# Minibinder design against a DUF1643 domain-containing protein from Eubacteriales

Target sequence: MRNYNWGITTNVYEGDDIHKRFVLGVSGNNPLICFGINPSTANNQYADKTLHMVEKIANLNGYDGWLMLNIYPQRTTDPNGLDQIRNEEWHIQNLQHITTILKCGNLSLWAAWGKPIMTREYLVECLGDINDLAIKYSCRWIAFGKEEGEIINCVTVEGHPRHPSRLPLASRYIGYEVAHYFR

Starting 64-residue binder: MRYRMSRAELALFLRLARRSGDGERGRIFERILLRAYRRRGGRLTFRTLRAFARVARRLARERR

Predicted complex (target, then binder):
């Protein structure tokens, strides 16, 4: 059991405390699965706001748990601190954890990485490998955004899904297509 | 300079991945290799190639 700012308590953790994290969250029978870019090294109100928003959005949408997963498992202060060359062992380990979770099948996967997915060329390649698993296990991508009239504004101008810390609590979700990263 | 991984080299890495004692990690590595080959026309940096070689050797050791 781990405690965070904002009164967040988690019971799922895979990783170490220094270099990498694969899974963080609250177990449930129907958890909301969220993908960010990579885990933060910061222990402060700003870093924990992401977890707060993920938990709130999961609760408001009827999920009984949530799991924060990552495109790449390296812990950094921000995505600009990511290594220039992907650590293939860490990428394999990350995919093993994602496989274990997604093989339950038919899950909704919340895309939440934002523009930072463009920070390193290998991040899109990581997403490609993750999407192969999503397809294999019949999971589908969703993104949350502000409801504005008849549309749900879930993407940036460049088509990236929005980061959880930038969403209102009343966010709605819609299907999200990751295929634009692979053309 | 970028190094072009040949089909023979790809086949060697795939064989090593398939012979690992941990079949799941081997299958994951196989997918990683195939994606890297397809996306870049087989053009890799030597650092990337060395990283693949390190992973292949580690997977082979773990089959014990």
């Amino acid at each position: 059991m781990r405690n965070y700012n904002w009164g967040i308590t988690t019971n799922v953790y895979e990783g170490d405390d220094i270099h990498k994290r694969f899974v963080l969250g609250v177990s449930g029978n129907n958890p909301l699965i969220c993908f960010g870019i990579n885990p933060s090294t910061a222990n402060n109100q700003y870093a924990d706001k992401t977890l707060h928003m993920v938990e709130k959005i999961a609760n408001l949408n009827g999920y009984d748990g949530w799991l924060m997963l990552n495109i790449y498992p390296q812990r950094t202060t921000d995505p600009n601190g990511l290594d220039q060359i992907r650590n293939e062992e860490w990428h394999i380990q990350n995919l093993q954890h994602i496989t274990t979770i997604l093989k339950c099948g038919n899950l909704s996967l919340w895309a939440a990485w934002g523009k930072p997915i463009m920070t390193r060329e290998y991040l899109v390649e990581c997403l490609g490998d993750i999407n192969d698993l999503a397809i294999k296990y019949s999971c589908r991508w969703i993104a949350f955004g502000k409801e504005e009239g008849e549309i749900i504004n879930c993407v940036t101008v460049e088509g990236h899904p929005r980061h959880p810390s930038r969403l209102p609590l009343a966010s709605r979700y819609i299907g999200y297509e990751v295929a634009h990263y692979f053309r | 300079m970028r190094y072009r991984m040949s089909r023979a080299e790809l086949a060697l890495f795939l064989r090593l991945a398939r012979r690992s004692g941990d079949g799941e990690r081997g299958r994951i590595f196989e997918r990683i290799l195939l994606r890297a080959y397809r996306r870049r026309g087989g053009r890799l940096t030597f650092r990337t190639l060395r990283a693949f070689a390190r992973v292949a050797r580690r997977l082979a050791r773990e089959r014990r």

All structures and binding changes described here came from computation, and none was observed in an experiment.

## Arg58 to Glu

The first candidate reversed the charge at binder position 58, in the third helix. The starting design served as the reference, and because it could not be placed reliably on the target, Arg58 had no assignable contacts. With Arg58 to Glu in place, predicted binding was weaker than for the reference.

The candidate had no reliable placement either, so contacts could not explain the difference. The mutation was dropped.

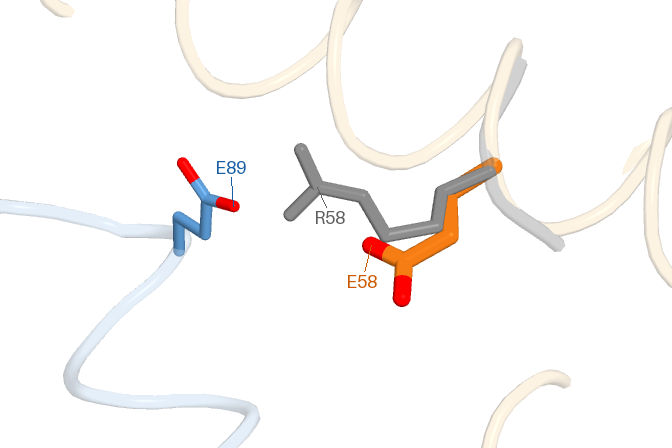
Binder Arg58 to Glu near target Glu89, with the old binder laid onto the new pose, the old side chain in gray, the new one in orange and target residues in blue. In every panel, a dashed line is a polar contact in that particular model; the text counts only contacts that most of the models share.

## Phe52 to Arg

This mutation exchanged an aromatic ring in the binder's third helix for a long, positively charged side chain. What Phe52 touched in the starting design was unknown. The predicted consequence of Phe52 to Arg was that binding worsened.

The binder's position on the target remained uncertain. Removing a large hydrophobic group can disturb a small fold as well as an interface, but no contacts were available to test either idea. Phe52 was retained.

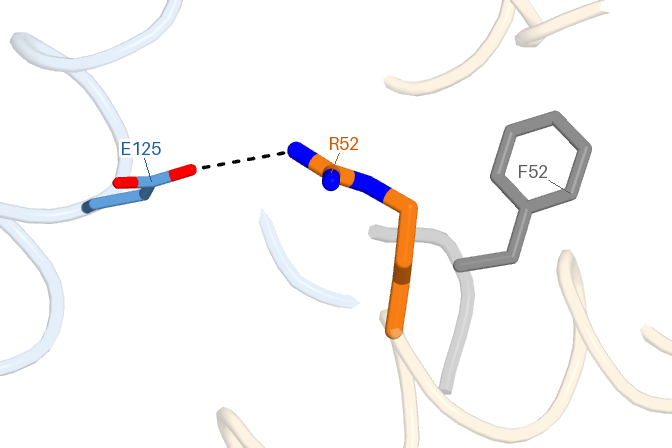
Binder Phe52 to Arg near target Glu125, with the old binder laid onto the new pose.

## Val55 to Gln

Val55, a small branched residue on the same binder helix, likewise had no established partners on the target. Following its mutation to the longer, polar glutamine, modelled binding was reduced.

This candidate also failed to settle into a dependable pose. The position may have needed a nonpolar side chain, although no contacts backed that reading. The starting design remained the reference.

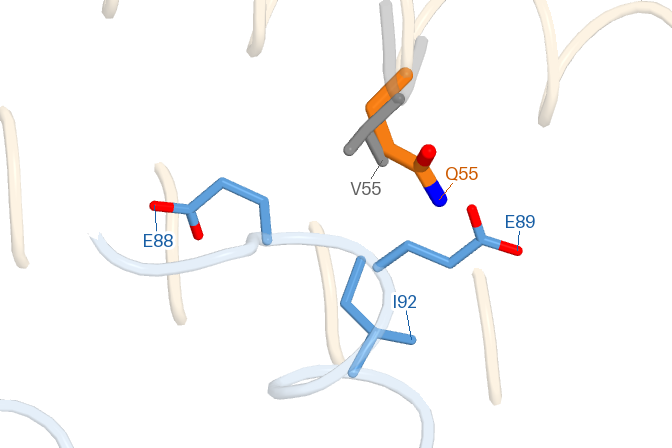
Binder Val55 to Gln, shown with target Glu88, Glu89 and Ile92.

## Val55 to Ile

The next candidate changed the same binder valine, whose contacts were still undefined, to isoleucine, which keeps the branched shape and adds one carbon. Val55 to Ile left the binder's predicted hold on the target far tighter than the reference's.

The complex now had a credible pose, with Ile55 resting against Glu88, Glu89 and Ile92 on a target helix. The extra carbon probably improved the fit against Ile92 and the hydrocarbon stems of the glutamates. Since the longer glutamine had not helped, nonpolar shape seemed to matter more than reach alone. This candidate became the reference.

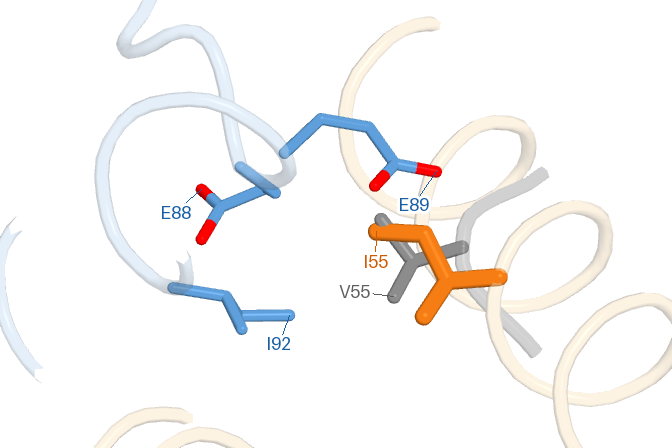
Binder Val55 to Ile, shown with target Glu88, Glu89 and Ile92.

## Glu24 to Ala

Glu24, in the binder's second helix, formed a salt bridge with target Lys103. With alanine in its place, computed binding was weaker than for the reference.

Ala24 made no lasting contact with the target. It had neither the length nor the negative charge to pair with the lysine, which likely accounted for the loss. Glu24 was kept.

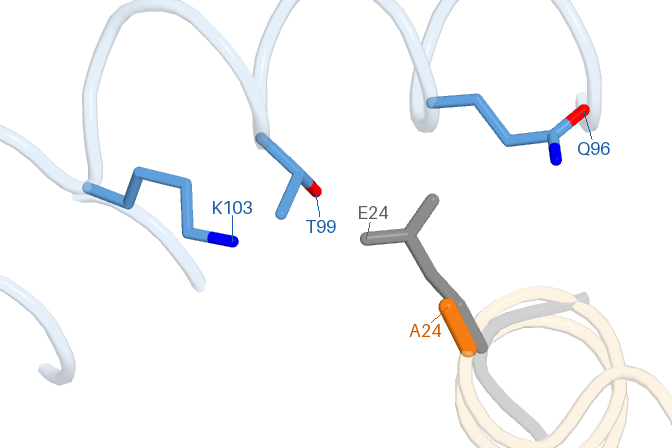
Binder Glu24 to Ala, shown with target Gln96, Thr99 and Lys103.

## Thr45 to Pro

Thr45 sat in the binder's second strand, just ahead of the third helix, and lay against Ile85 in a target loop. When it was mutated to proline, predicted binding improved.

Pro45 met the same isoleucine, while elsewhere binder Arg39 stopped packing against target Glu125. The contacts therefore offered no obvious reason for the gain. Proline's nonpolar ring may have suited Ile85 better than a hydroxyl-bearing side chain, or its rigidity may have steadied the backbone. The candidate, carrying Ile55 and Pro45, became the reference.

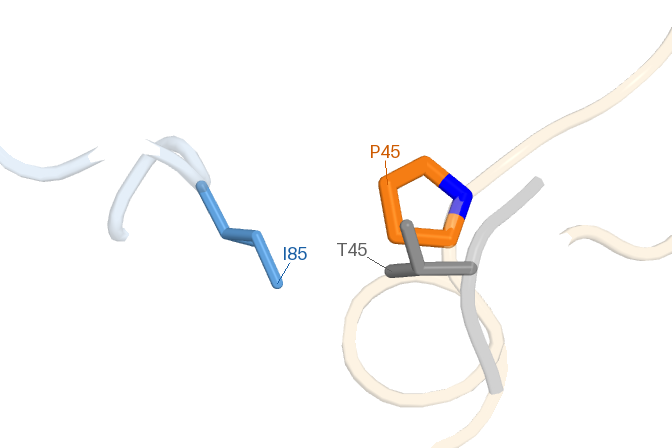
Binder Thr45 to Pro, shown with target Ile85.

## Glu24 to Phe

In the updated reference, binder Glu24 only grazed target Gln96 and Thr99. Following its mutation to phenylalanine, predicted binding was greatly reduced.

The binder could no longer be positioned with confidence. The glutamate's light contacts did not explain so large an effect, but alanine had also done worse here, suggesting that the charge or polarity mattered near target Lys103. A bulky ring may have added a problem of fit. The mutation was discarded.

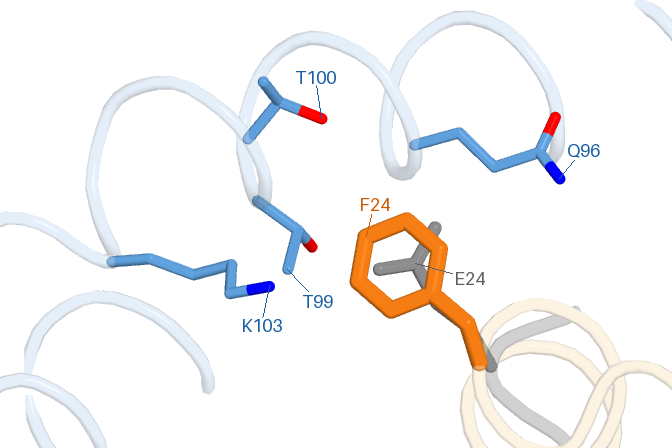
Binder Glu24 to Phe, shown with target Gln96, Thr99, Thr100 and Lys103.

## Arg25 to Lys

Arg25, the next residue along the binder's second helix, lay against target Ile92 and Gln96. Arg25 to Lys left the modelled hold on the target about as it was.

Lys25 packed against the same residues. Lysine shares arginine's flexible hydrocarbon stem and positive charge, so the guanidinium group itself appeared dispensable. With no clear gain, the reference kept Arg25.

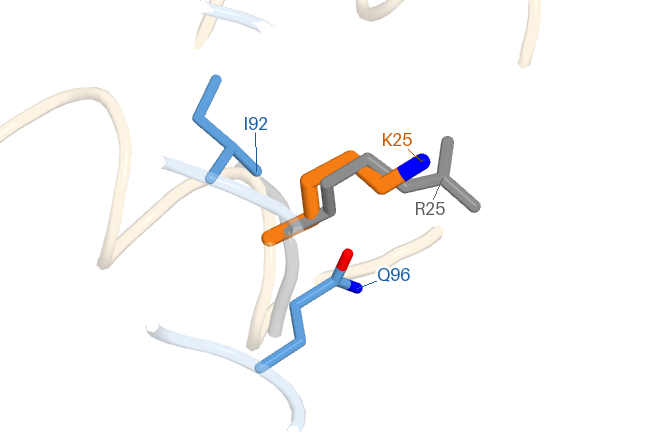
Binder Arg25 to Lys, shown with target Ile92 and Gln96.

## Arg25 to His and Arg39 to Lys

This candidate changed two binder arginines. Arg25 packed against target Ile92 and Gln96, and Arg39, in a loop, formed salt bridges with target Glu121 and Glu125. With histidine at 25 and lysine at 39, predicted binding was far weaker than for the reference.

His25 touched only Gln96, and Lys39 paired only with Glu125. The changes spread further: binder Ile28 came away from target Ile92 and Gln96, binder Arg31 no longer packed on target Asp132, and binder Arg35 moved close to the similarly charged target Arg86. A new salt bridge from binder Glu24 to target Lys136 and new packing of binder Arg54 on target Glu89 evidently did not compensate.

The pattern suggested that the second helix had shifted on the target. Neither mutation was tested alone, so the loss could not be assigned to one of them, and neither was kept.

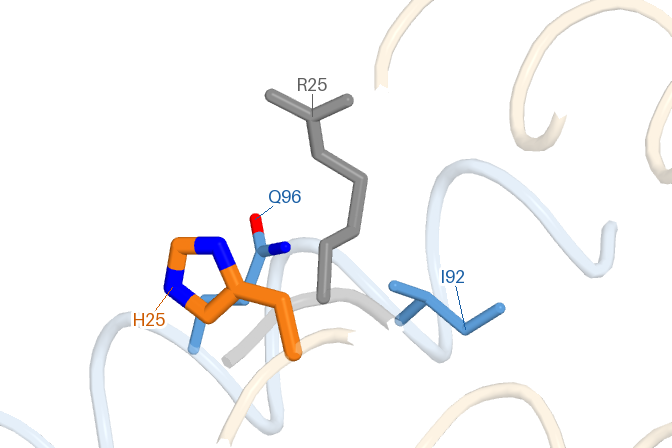
Binder Arg25 to His, shown with target Ile92 and Gln96.

## Arg25 to Tyr

Here binder Arg25, with its packing against target Ile92 and Gln96, was exchanged for tyrosine as a single mutation. The computed consequence was that binding worsened.

Tyr25 kept those partners, and binder Arg39 regained its packing on target Glu125, so lost contacts were not the explanation. Given that lysine had been tolerated, the position probably preferred a flexible, positive side chain to a rigid, neutral ring. The reference was unchanged.

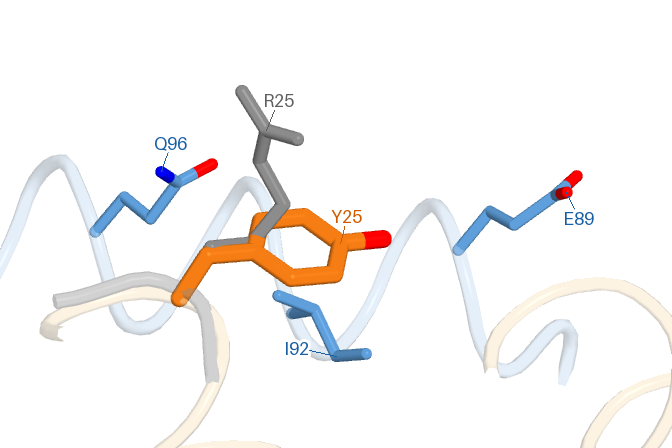
Binder Arg25 to Tyr, shown with target Glu89, Ile92 and Gln96.

## Glu24 to Tyr and Arg35 to Tyr

Two residues of the binder's second helix became tyrosines. Glu24 had only brushed target Gln96 and Thr99. Arg35 had packed along target Glu125, Gly128 and Asp129, hydrogen-bonded to the Gly128 backbone and formed salt bridges with Asp129 and Asp132. Following the double mutation, modelled binding was sharply reduced.

No trustworthy pose remained. Either change could have been responsible, since a ring at 24 had already fared badly and tyrosine at 35 could not supply a positive charge to the aspartates. Both mutations were dropped.

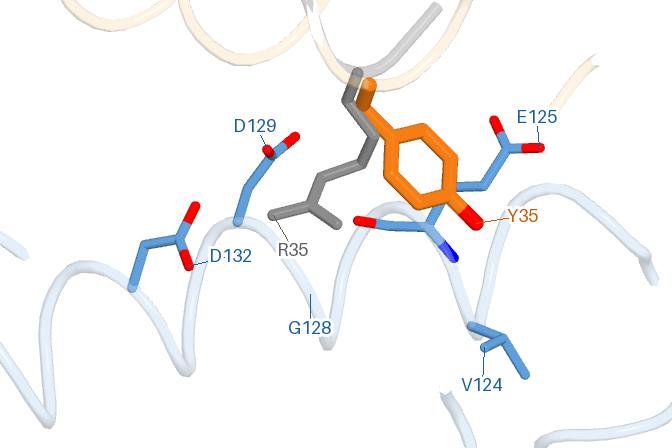
Binder Arg35 to Tyr with target Val124, Glu125, Gly128, Asp129 and Asp132, the candidate laid onto the earlier design's pose.

## Asp22 to Leu

Asp22, in the binder loop leading into the second helix, made only glancing contact with target Gln96. Asp22 to Leu left the predicted hold on the target much looser than the reference's.

Leu22 had no persistent target contact, and binder Arg39 picked up packing on target Glu125. These small changes did not account for the size of the loss. Aspartate often caps the start of a helix by accepting hydrogen bonds from the backbone, which leucine's side chain cannot do, so the cause may have lain within the binder. Asp22 stayed.

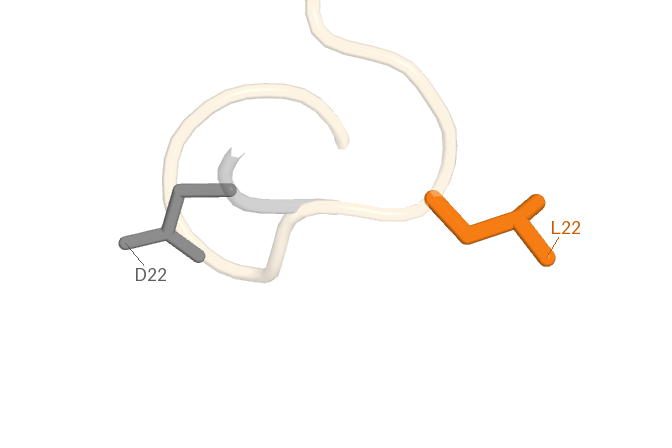
Binder Asp22 to Leu, with the old binder laid onto the new pose and no target residue close enough to be drawn.

## Arg35 to Met

This candidate changed only binder Arg35, which lay along target Glu125, Gly128 and Asp129, bonded to the Gly128 backbone and paired with Asp129 and Asp132. With methionine in place, computed binding was far weaker than for the reference.

Met35 made just a faint contact with Asp129. Methionine is long and flexible too, but its side chain has no charge and cannot donate hydrogen bonds. Arginine's charged tip therefore seemed to anchor the binder on this acidic helix, a reading consistent with the earlier candidate containing Tyr35. Arg35 was retained.

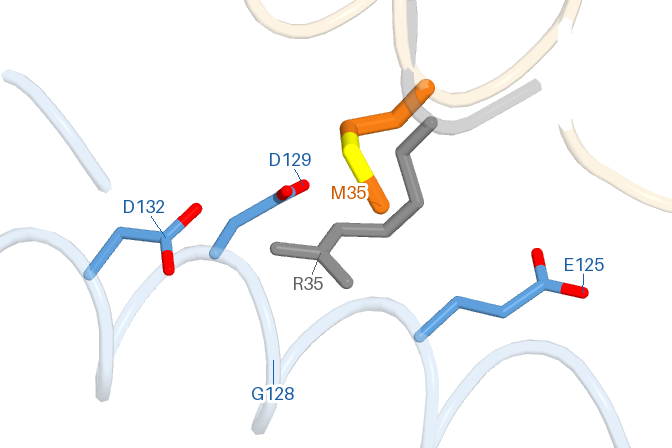
Binder Arg35 to Met, shown with target Glu125, Gly128, Asp129 and Asp132.

## Arg31 to Met and Arg39 to Tyr

Binder Arg31, one helical turn before Arg35, packed against target Asp132 and formed a salt bridge with it. Binder Arg39 paired with target Glu121 and Glu125. When these became methionine and tyrosine respectively, predicted binding improved.

The salt bridges from both positions disappeared. Met31 spread across target Asp129, Asp132 and Leu133, and Tyr39 lay against Glu125. Broader nonpolar packing may have outweighed the lost charge pairs, particularly as binder Arg35 still engaged the aspartates and binder Arg40 paired with Glu121. The separate contributions of the mutations were unknown. Both were carried into the new reference.

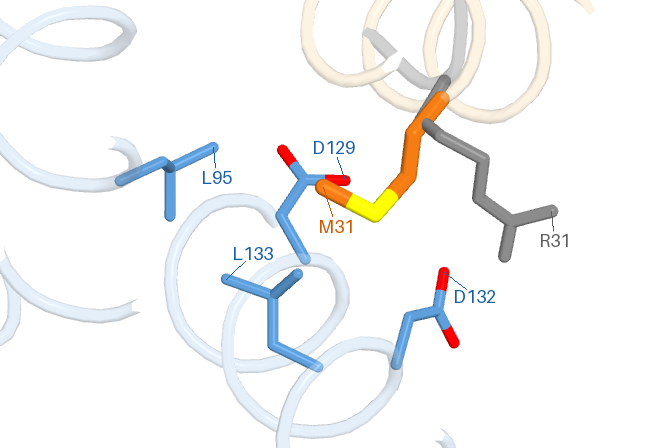
Binder Arg31 to Met, shown with target Leu95, Asp129, Asp132 and Leu133.

## Arg47 to Glu

Arg47, near the start of the binder's third helix, rested against target Ile85. Following its mutation to glutamate, modelled binding was essentially unaltered.

Glu47 only skimmed Ile85. That both a charge reversal and a lighter contact were tolerated suggested that this position contributed little. The reference kept Arg47.

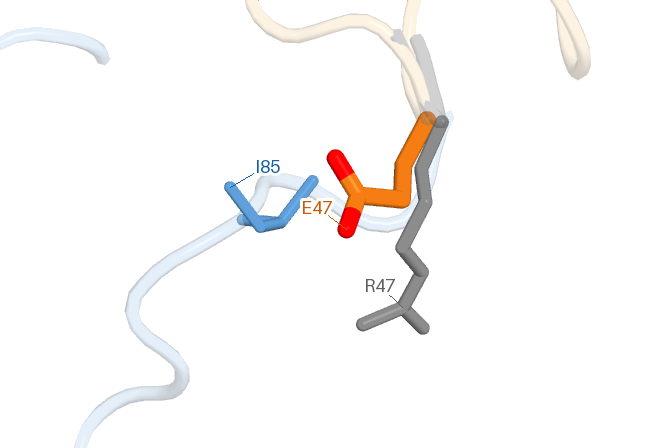
Binder Arg47 to Glu, shown with target Ile85.

## The final design

The best design combined Val55 to Ile, Thr45 to Pro, Arg31 to Met and Arg39 to Tyr. It was predicted to bind far better than the starting design, with a confidently modelled interface.

Final sequence: MRYRMSRAELALFLRLARRSGDGERGRIFEMILLRAYRYRGGRLPFRTLRAFARIARRLARERR

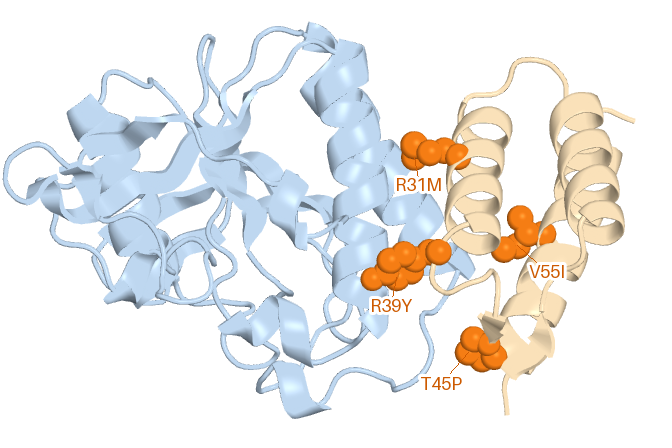
The whole final complex, with the target in pale blue, the binder in pale orange and side chains that differ from the start as orange spheres.

## What the predictions favored on this target

The predictions favored nonpolar packing along the target helix spanning Glu88 to Lys103. Binder Ile55 against target Glu88, Glu89 and Ile92 gave the largest gain. Binder Ile28 and Ile32 covered target Ile92 and Leu95, though neither was varied. Nearby, proline was preferred to threonine at binder position 45, against target Ile85.

On the target's acidic stretch from Glu121 to Asp132, the predictions favored arginine at binder position 35, pairing with Asp129 and Asp132, flanked by the packing of Met31 and Tyr39, which were supported only as a pair. Elsewhere they favored glutamate at binder position 24, which paired with target Lys103 in the final model, arginine or lysine at 25, and aspartate at 22. Position 47 accepted either charge.

The changes to avoid in the binder were a neutral side chain at 35, alanine or a ring at 24, a ring at 25, and leucine at 22. Glutamine at 55, arginine at 52 and glutamate at 58 were also disfavored, on weaker evidence from uncertain poses. The last of these fitted the final model, where binder Arg58 formed a salt bridge with target Glu89.